# Substitutions in a nanobody against a Fluviicoccus NlpC family hydrolase

The target was a cell wall-associated NlpC family hydrolase from Fluviicoccus: MNFHRMTPRFAVLLLTVLTLFGCATTRASMPHAALLHVTGEEMLISAYGLMGTPYTPGGTSPSEGFDCSGFVRYVLLENGLSLPERSSDEMYRAGWQPVSREALKPGDLVFFQIGRQSRVNHVGIYVGDGQFIHAPARGGAVRVENLSLPYWQAAWSGARRVAAGG

The starting nanobody, numbered sequentially along its chain, was: QVQLVESGGGSVQPGGSLRLSCVVSGYTLRIGYMGWFRQVPGKGLEWVSGINFDKFGPYYADSVKGRFTISQDNAKNTVYLQMNSLKPEDTAMYYCAASLSEDLGKGRSGYWGKGTQVTVSS

Modelled complex:
Amino acid sequence: MNFHRMTPRFAVLLLTVLTLFGCATTRASMPHAALLHVTGEEMLISAYGLMGTPYTPGGTSPSEGFDCSGFVRYVLLENGLSLPERSSDEMYRAGWQPVSREALKPGDLVFFQIGRQSRVNHVGIYVGDGQFIHAPARGGAVRVENLSLPYWQAAWSGARRVAAGG
Amino acid sequence: QVQLVESGGGSVQPGGSLRLSCVVSGYTLRIGYMGWFRQVPGKGLEWVSGINFDKFGPYYADSVKGRFTISQDNAKNTVYLQMNSLKPEDTAMYYCAASLSEDLGKGRSGYWGKGTQVTVSS
Repeated sequence: MNFHRMTPRFAVLLLTVLTLFGCATTRASMPHAALLHVTGEEMLISAYGLMGTPYTPGGTSPSEGFDCSGFVRYVLLENGLSLPERSSDEMYRAGWQPVSREALKPGDLVFFQIGRQSRVNHVGIYVGDGQFIHAPARGGAVRVENLSLPYWQAAWSGARRVAAGG
Repeated sequence: QVQLVESGGGSVQPGGSLRLSCVVSGYTLRIGYMGWFRQVPGKGLEWVSGINFDKFGPYYADSVKGRFTISQDNAKNTVYLQMNSLKPEDTAMYYCAASLSEDLGKGRSGYWGKGTQVTVSS
């Protein structure tokens, strides 16, 4: 099914790289970083740095604690990626590029429908090797989980790749 | 400016041990997280272990749990990774990474070392 390449994405995102003379620092030490690969790796540092932060309903900061979308939002903003302050369902529908389960890369957002809901109600960040990191539920804390567990397989809804600038 | 320097890599036989060190230097006030990542040529980065200075952790990837131990020496600004019972699958370039606890919303994510090679082969 050859559809279409009529909808090119955004090619104007590269203009903001010109202000370099103060920013060429530790990133030059990473080997062979691809454009998207570098972005995913930066999100991983931020996400893993929050391991153990308590789950708090409506929480959006490390000191307050996080709910699932608050954790993801914080990681994205810490890496300079614009995001509306919204639920996991709104993130799912925000227009980022869909990603199949087989094409997941670290930094992709993974989405779930838990329970008998008709829409996405949970979100995490893929970290590679079939695993994702999330703020799970009341009584829990930010932690890594396996996508292969039956609970998460049954709840799977899809994934999105976040590009710089949206 | 924060710099991270790894050392302690090398070659060992399966079942052997190595201890990696990561020394943090430069203008440093508030490191919030330090961790280890590894990369096999042709594959993506894999998180190995980390310490959060706000008393969370230590944490480990499932593939190394029980074999690797991360620790820190606050007096020396150093994080260690003790790697025991090494397997050929542990062969990789190991990178130290750090995140400052107060660099929120500035488009800045973290700092990386240059890496140290670990090779496990019979």

All structures were predicted, and each effect came from comparing computed interfaces rather than from measurement.

## Mutant 1: F56S and G57A

The CDR2 substitutions F56S and G57A were predicted to be deleterious, so the starting nanobody remained the parent. Its Phe56 had rested against target Gly52 and Pro54, and the mutant could not be placed reliably. Serine may have covered that loop poorly, or alanine may have restricted a flexible backbone.

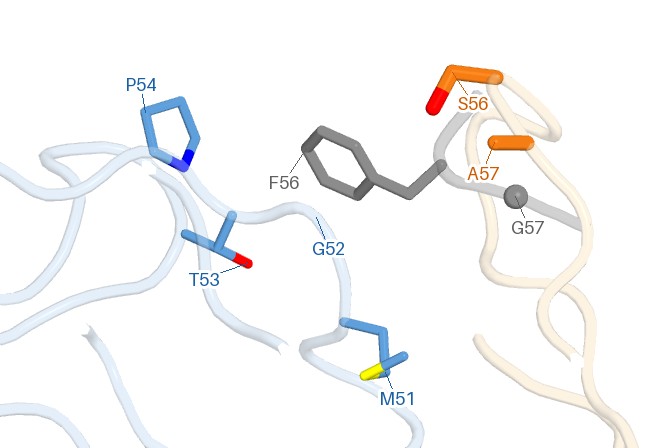
F56S and G57A on the parent's pose, with old side chains gray, new ones orange, and target Met51, Gly52, Thr53 and Pro54 blue. In every panel, a dashed line is a polar contact in that particular model; the text follows the consensus of the predictions, so the two can differ.

## Mutant 2: G107K and S109L

In CDR3, G107K with S109L was predicted to be neutral and was not kept. Lys107 lay against target Glu78, which glycine had only grazed, while Leu109 found no steady partner. In a shifted pose, binder Arg108 gained a salt bridge to Glu78, but binder Leu104 left target Tyr74 and Glu78, perhaps an even trade.

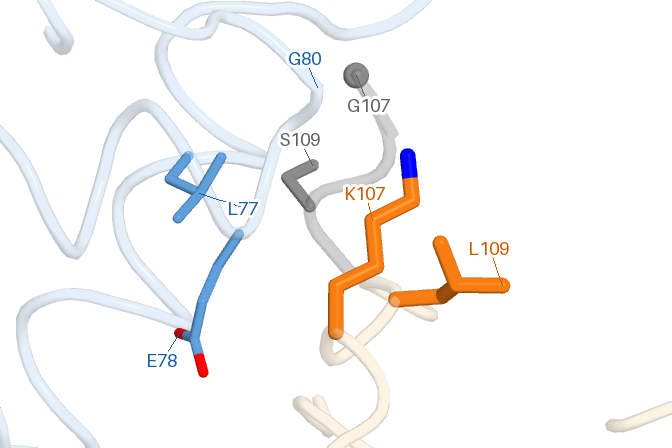
G107K and S109L near target Leu77, Glu78 and Gly80, with the parent laid onto the new pose.

## Mutant 3: Y59A and G110R

Predicted affinity decreased with Y59A and G110R. The parent's Tyr59 had leaned on target Met51, and its Gly110 had brushed target Ile45. The mutant had no dependable pose, leaving both the missing ring and the long, charged arginine as possible causes.

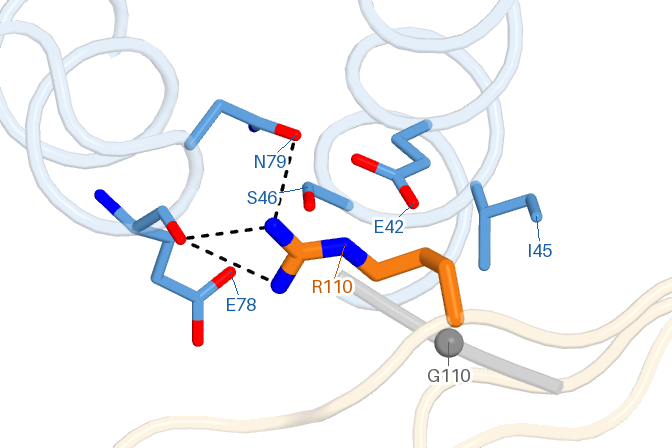
G110R beside target Glu42, Ile45, Ser46 and Glu78.

## Mutant 4: N52T and Y59K

The CDR2 pair N52T and Y59K came out behind in the prediction, with its placement uncertain. Binder Asn52 had hydrogen-bonded to the backbone of target Gly49, which the shorter threonine might not reach. Lysine may also have suited the nonpolar target Met51 less well than tyrosine had.

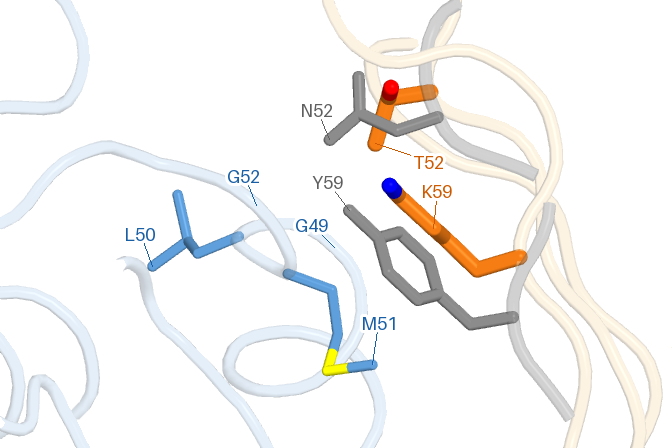
N52T and Y59K alongside target Gly49, Leu50, Met51 and Gly52.

## Mutant 5: Y33W and F56N

Combining Y33W with F56N lowered predicted affinity, and no convincing complex emerged. Tyr33 in CDR1 had sat against target Ile45, Tyr48 and Gly49, a helical surface where tryptophan may have been too bulky. Alternatively, the cost came from losing the binder's Phe56 ring, which mutant 1 had also lacked.

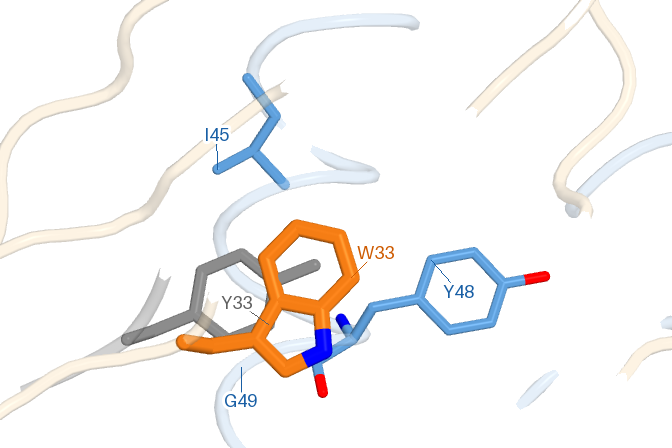
Y33W with target Ile45, Tyr48 and Gly49.

## Mutant 6: S99P and R108P

S99P and R108P together were predicted to be strongly deleterious. Binder Ser99 and Arg108 had only skimmed target Ile45 and Glu78, respectively, so lost contacts explained little. Proline restricts the backbone and removes its hydrogen-bond donor, and a distorted CDR3 could account for the lack of a reliable pose.

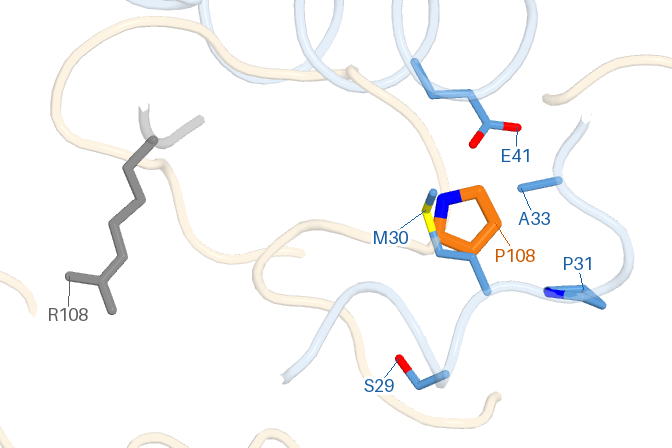
R108P on the parent's pose, with target Ser29, Met30, Pro31, Ala33 and Glu41.

## Mutant 7: K55R and G110H

With K55R and G110H, predicted affinity increased greatly, and this mutant became the parent. Where glycine had offered no side chain, His110 nestled against target Ile45 and hydrogen-bonded to target Glu42 and Ser46. A ring with polar nitrogens suits such a partly polar helix face.

As the pose shifted, binder Ser99 met target Ile45, binder Arg108 reached target Leu50 and the Ser46 backbone, and binder Leu104 lost its contacts. Arg55, like the lysine before it, had no steady partner, making His110 the likelier contributor, though it was not tested alone.

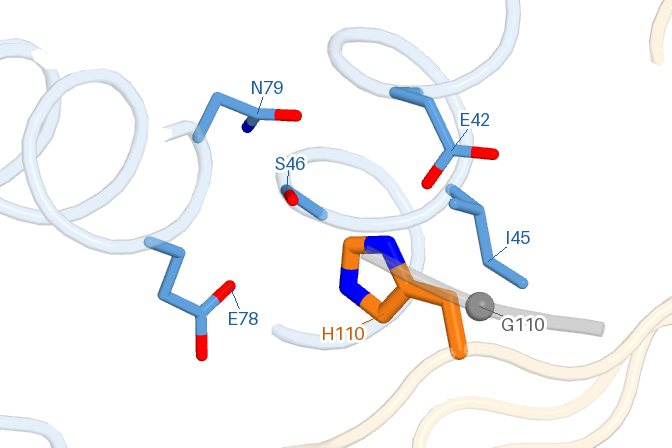
G110H among target Glu42, Ile45, Ser46 and Glu78.

## Mutant 8: S99L and G107Y

S99L plus G107Y left predicted affinity about the same, and the parent was retained. Leu99 kept serine's contact with target Ile45 and added Ser46, while Tyr107 newly covered target Tyr74, Leu77 and Glu78. Losses elsewhere may have offset this: binder His110 gave up its hydrogen bond to target Glu42, and binder Phe37 parted from target Tyr48.

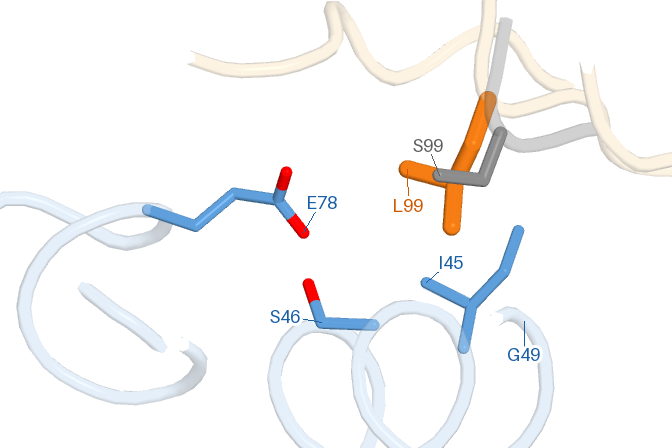
S99L near target Ile45, Ser46, Gly49 and Glu78.

## Mutant 9: G32T and G107Y

Pairing G32T with G107Y was predicted to be beneficial, and both were carried forward. Tyr107 again spanned target Tyr74, Leu77 and Glu78, supplying a broad surface that glycine lacked. Binder Arg55 reached target Thr53, and binder His110 exchanged its hydrogen bond to target Glu42 for one to Glu78.

Position 32 in CDR1 made no steady contact before or after. Still, G107Y had been neutral alongside S99L, so either leucine had masked its benefit or Thr32 helped indirectly.

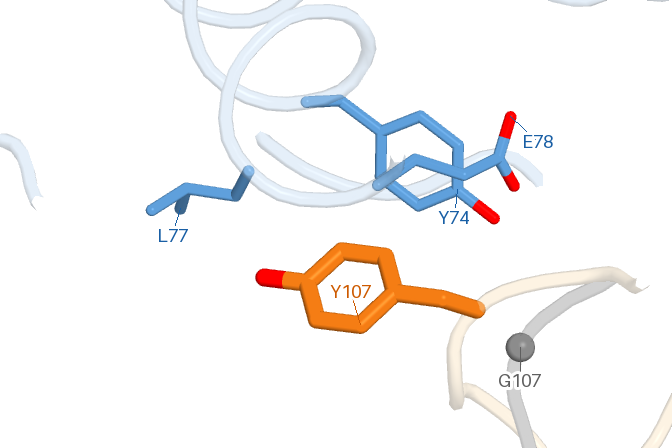
G107Y with target Tyr74, Leu77 and Glu78.

## Mutant 10: R108Y and Y111S

R108Y with Y111S came out far behind the new parent in the prediction. Binder Arg108 had by now formed a salt bridge with target Glu78 and hydrogen bonds to the backbone of target Ser46 and Gly49. In a shifted pose, Tyr108 hydrogen-bonded to target Tyr74 and touched Glu78, but lacked that network. Ser111 lost only a glancing contact with target Ile45, suggesting that the arginine mattered more.

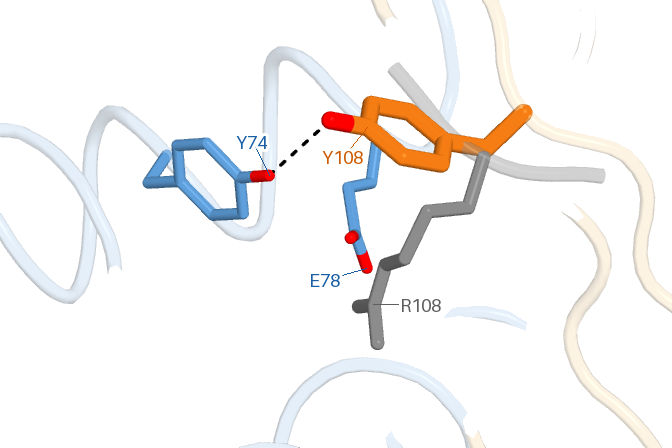
R108Y near target Tyr74 and Glu78, with the parent laid onto the new pose.

## Mutant 11: R55K and E102K

R55K and E102K were neutral in the prediction and were not adopted. Restoring lysine removed Arg55's contact with target Thr53 and its hydrogen bond to the target Pro62 backbone, while binder position 102 stayed unengaged. Those contacts therefore seemed dispensable, supporting His110 as the main contributor in mutant 7.

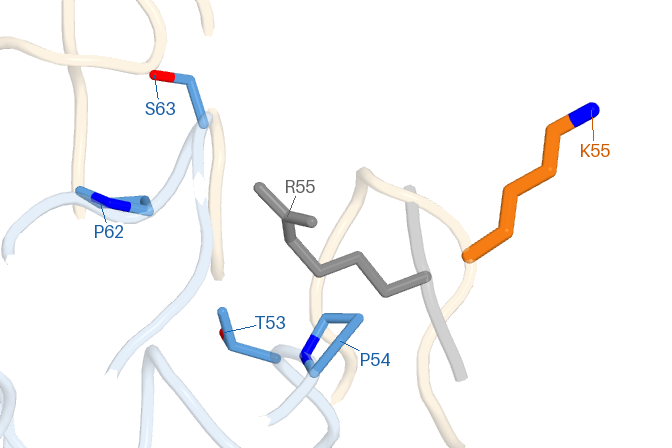
R55K beside target Thr53, Pro54, Pro62 and Ser63.

## Mutant 12: S99Y and R108Y

Predicted affinity fell sharply with S99Y and R108Y, and no trustworthy pose remained. Uncharged Tyr108 could not reproduce the salt bridge to target Glu78. Tyr99 may also have crowded target Ile45, which serine had only grazed.

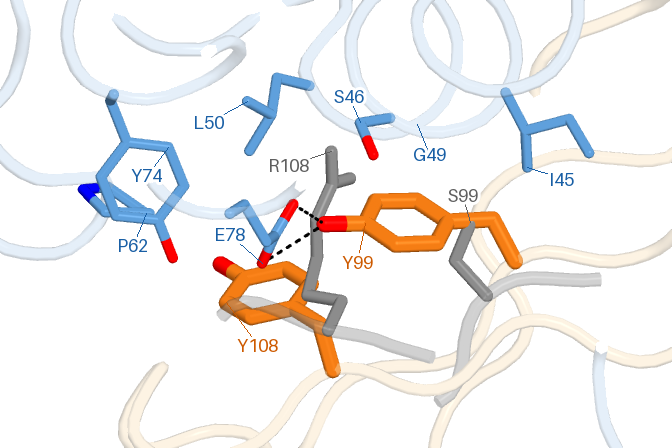
S99Y and R108Y with target Ile45, Ser46, Gly49, Tyr74 and Glu78.

## Mutant 13: Y59V and R108H

The combination of Y59V and R108H was predicted to be highly deleterious. Although the pose moved, Val59 still touched target Met51, and His108 hydrogen-bonded to target Glu78. The salt bridge and the bonds to target Ser46 and Gly49 were gone, plausibly because histidine is shorter than arginine and usually uncharged.

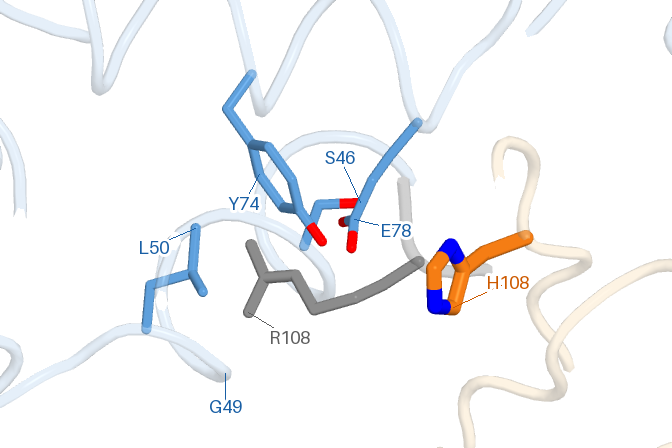
R108H among target Ser46, Gly49, Leu50, Tyr74 and Glu78.

## Mutant 14: F56L and R108I

F56L and R108I brought a large decrease in predicted affinity. Binder Phe56 no longer had a steady contact in this parent, and leucine made none. Ile108 touched target Glu78 but had no polar side-chain group to offer, probably the greater cost. As the binder shifted, its Tyr107 also left target Tyr74 and Leu77.

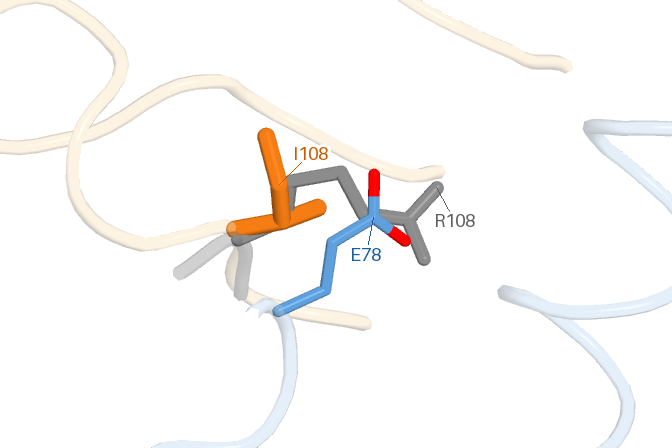
R108I beside target Glu78, with the parent laid onto the new pose.

## Mutant 15: A97L and R108Q

The mutant carrying A97L and R108Q finished far behind in the prediction. Binder Ala97 had fitted against target Ile45, yet the larger leucine scarcely met it in the altered pose, hinting at limited room. Gln108 turned to target Pro62 and Tyr74, and its neutral amide preserved none of arginine's bonds.

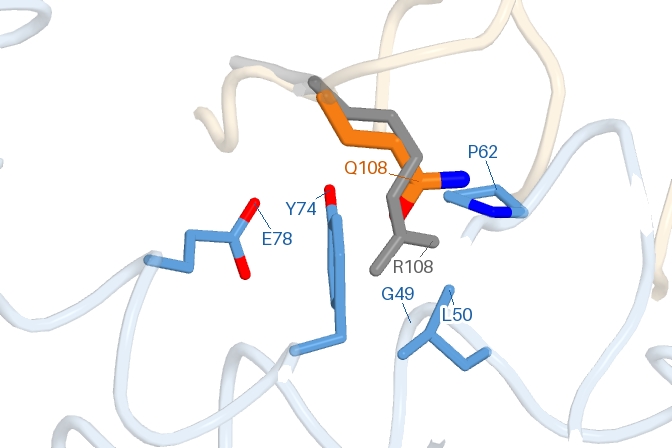
R108Q near target Pro62, Tyr74 and Glu78, with the parent laid onto the new pose.

## Mutant 16: Y33K and F56H

Y33K with F56H decreased predicted affinity steeply. Lys33 gained a salt bridge to target Glu78 but lost tyrosine's contact with target Tyr48, while binder position 56 remained unengaged. The pose shifted, and binder Asn52 lost its hydrogen bond to the target Met51 backbone. The new charge pair apparently could not compensate.

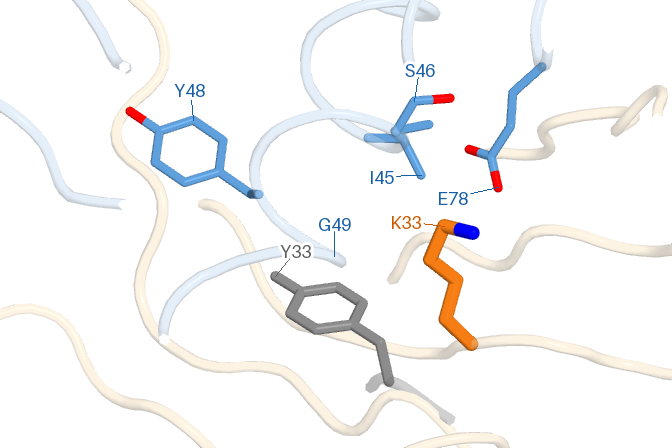
Y33K with target Ile45, Tyr48, Gly49 and Glu78.

## What the target wants from a binder

Mutant 9 was the best design overall, with predicted affinity far above that of the start. It carried G32T, K55R, G107Y and G110H: QVQLVESGGGSVQPGGSLRLSCVVSGYTLRITYMGWFRQVPGKGLEWVSGINFDRFGPYYADSVKGRFTISQDNAKNTVYLQMNSLKPEDTAMYYCAASLSEDLGKYRSHYWGKGTQVTVSS

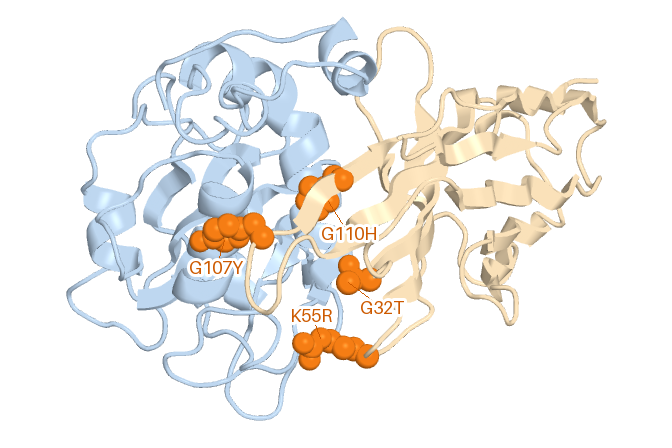
The final complex, with the target pale blue, the binder pale orange and the substituted side chains as orange spheres.

The predictions favored nonpolar and aromatic cover for the target helix around Ile45 and Tyr48, supplied by binder Tyr33, Phe37, Trp47, Trp112 and the small Ala97. Nearby, binder Asn52 hydrogen-bonded to the target backbone, and binder Tyr59 lay against target Met51.

In CDR3, they favored a hydrogen-bonding ring at 110 and, less certainly, an aromatic side chain at 107. The most consistent preference was for arginine at 108, linking target Glu78 to the helix backbone. Every mutant that replaced it fell far behind, although each also carried a second substitution. Binder position 55 accepted either lysine or arginine.

The predictions disfavored pairs that put prolines into CDR3, enlarged binder Ala97, or replaced binder Tyr33, Asn52, Phe56 or Tyr59. Individual blame remained uncertain, but new contacts generally did not pay when they came at the expense of the aromatic cover or the arginine's network.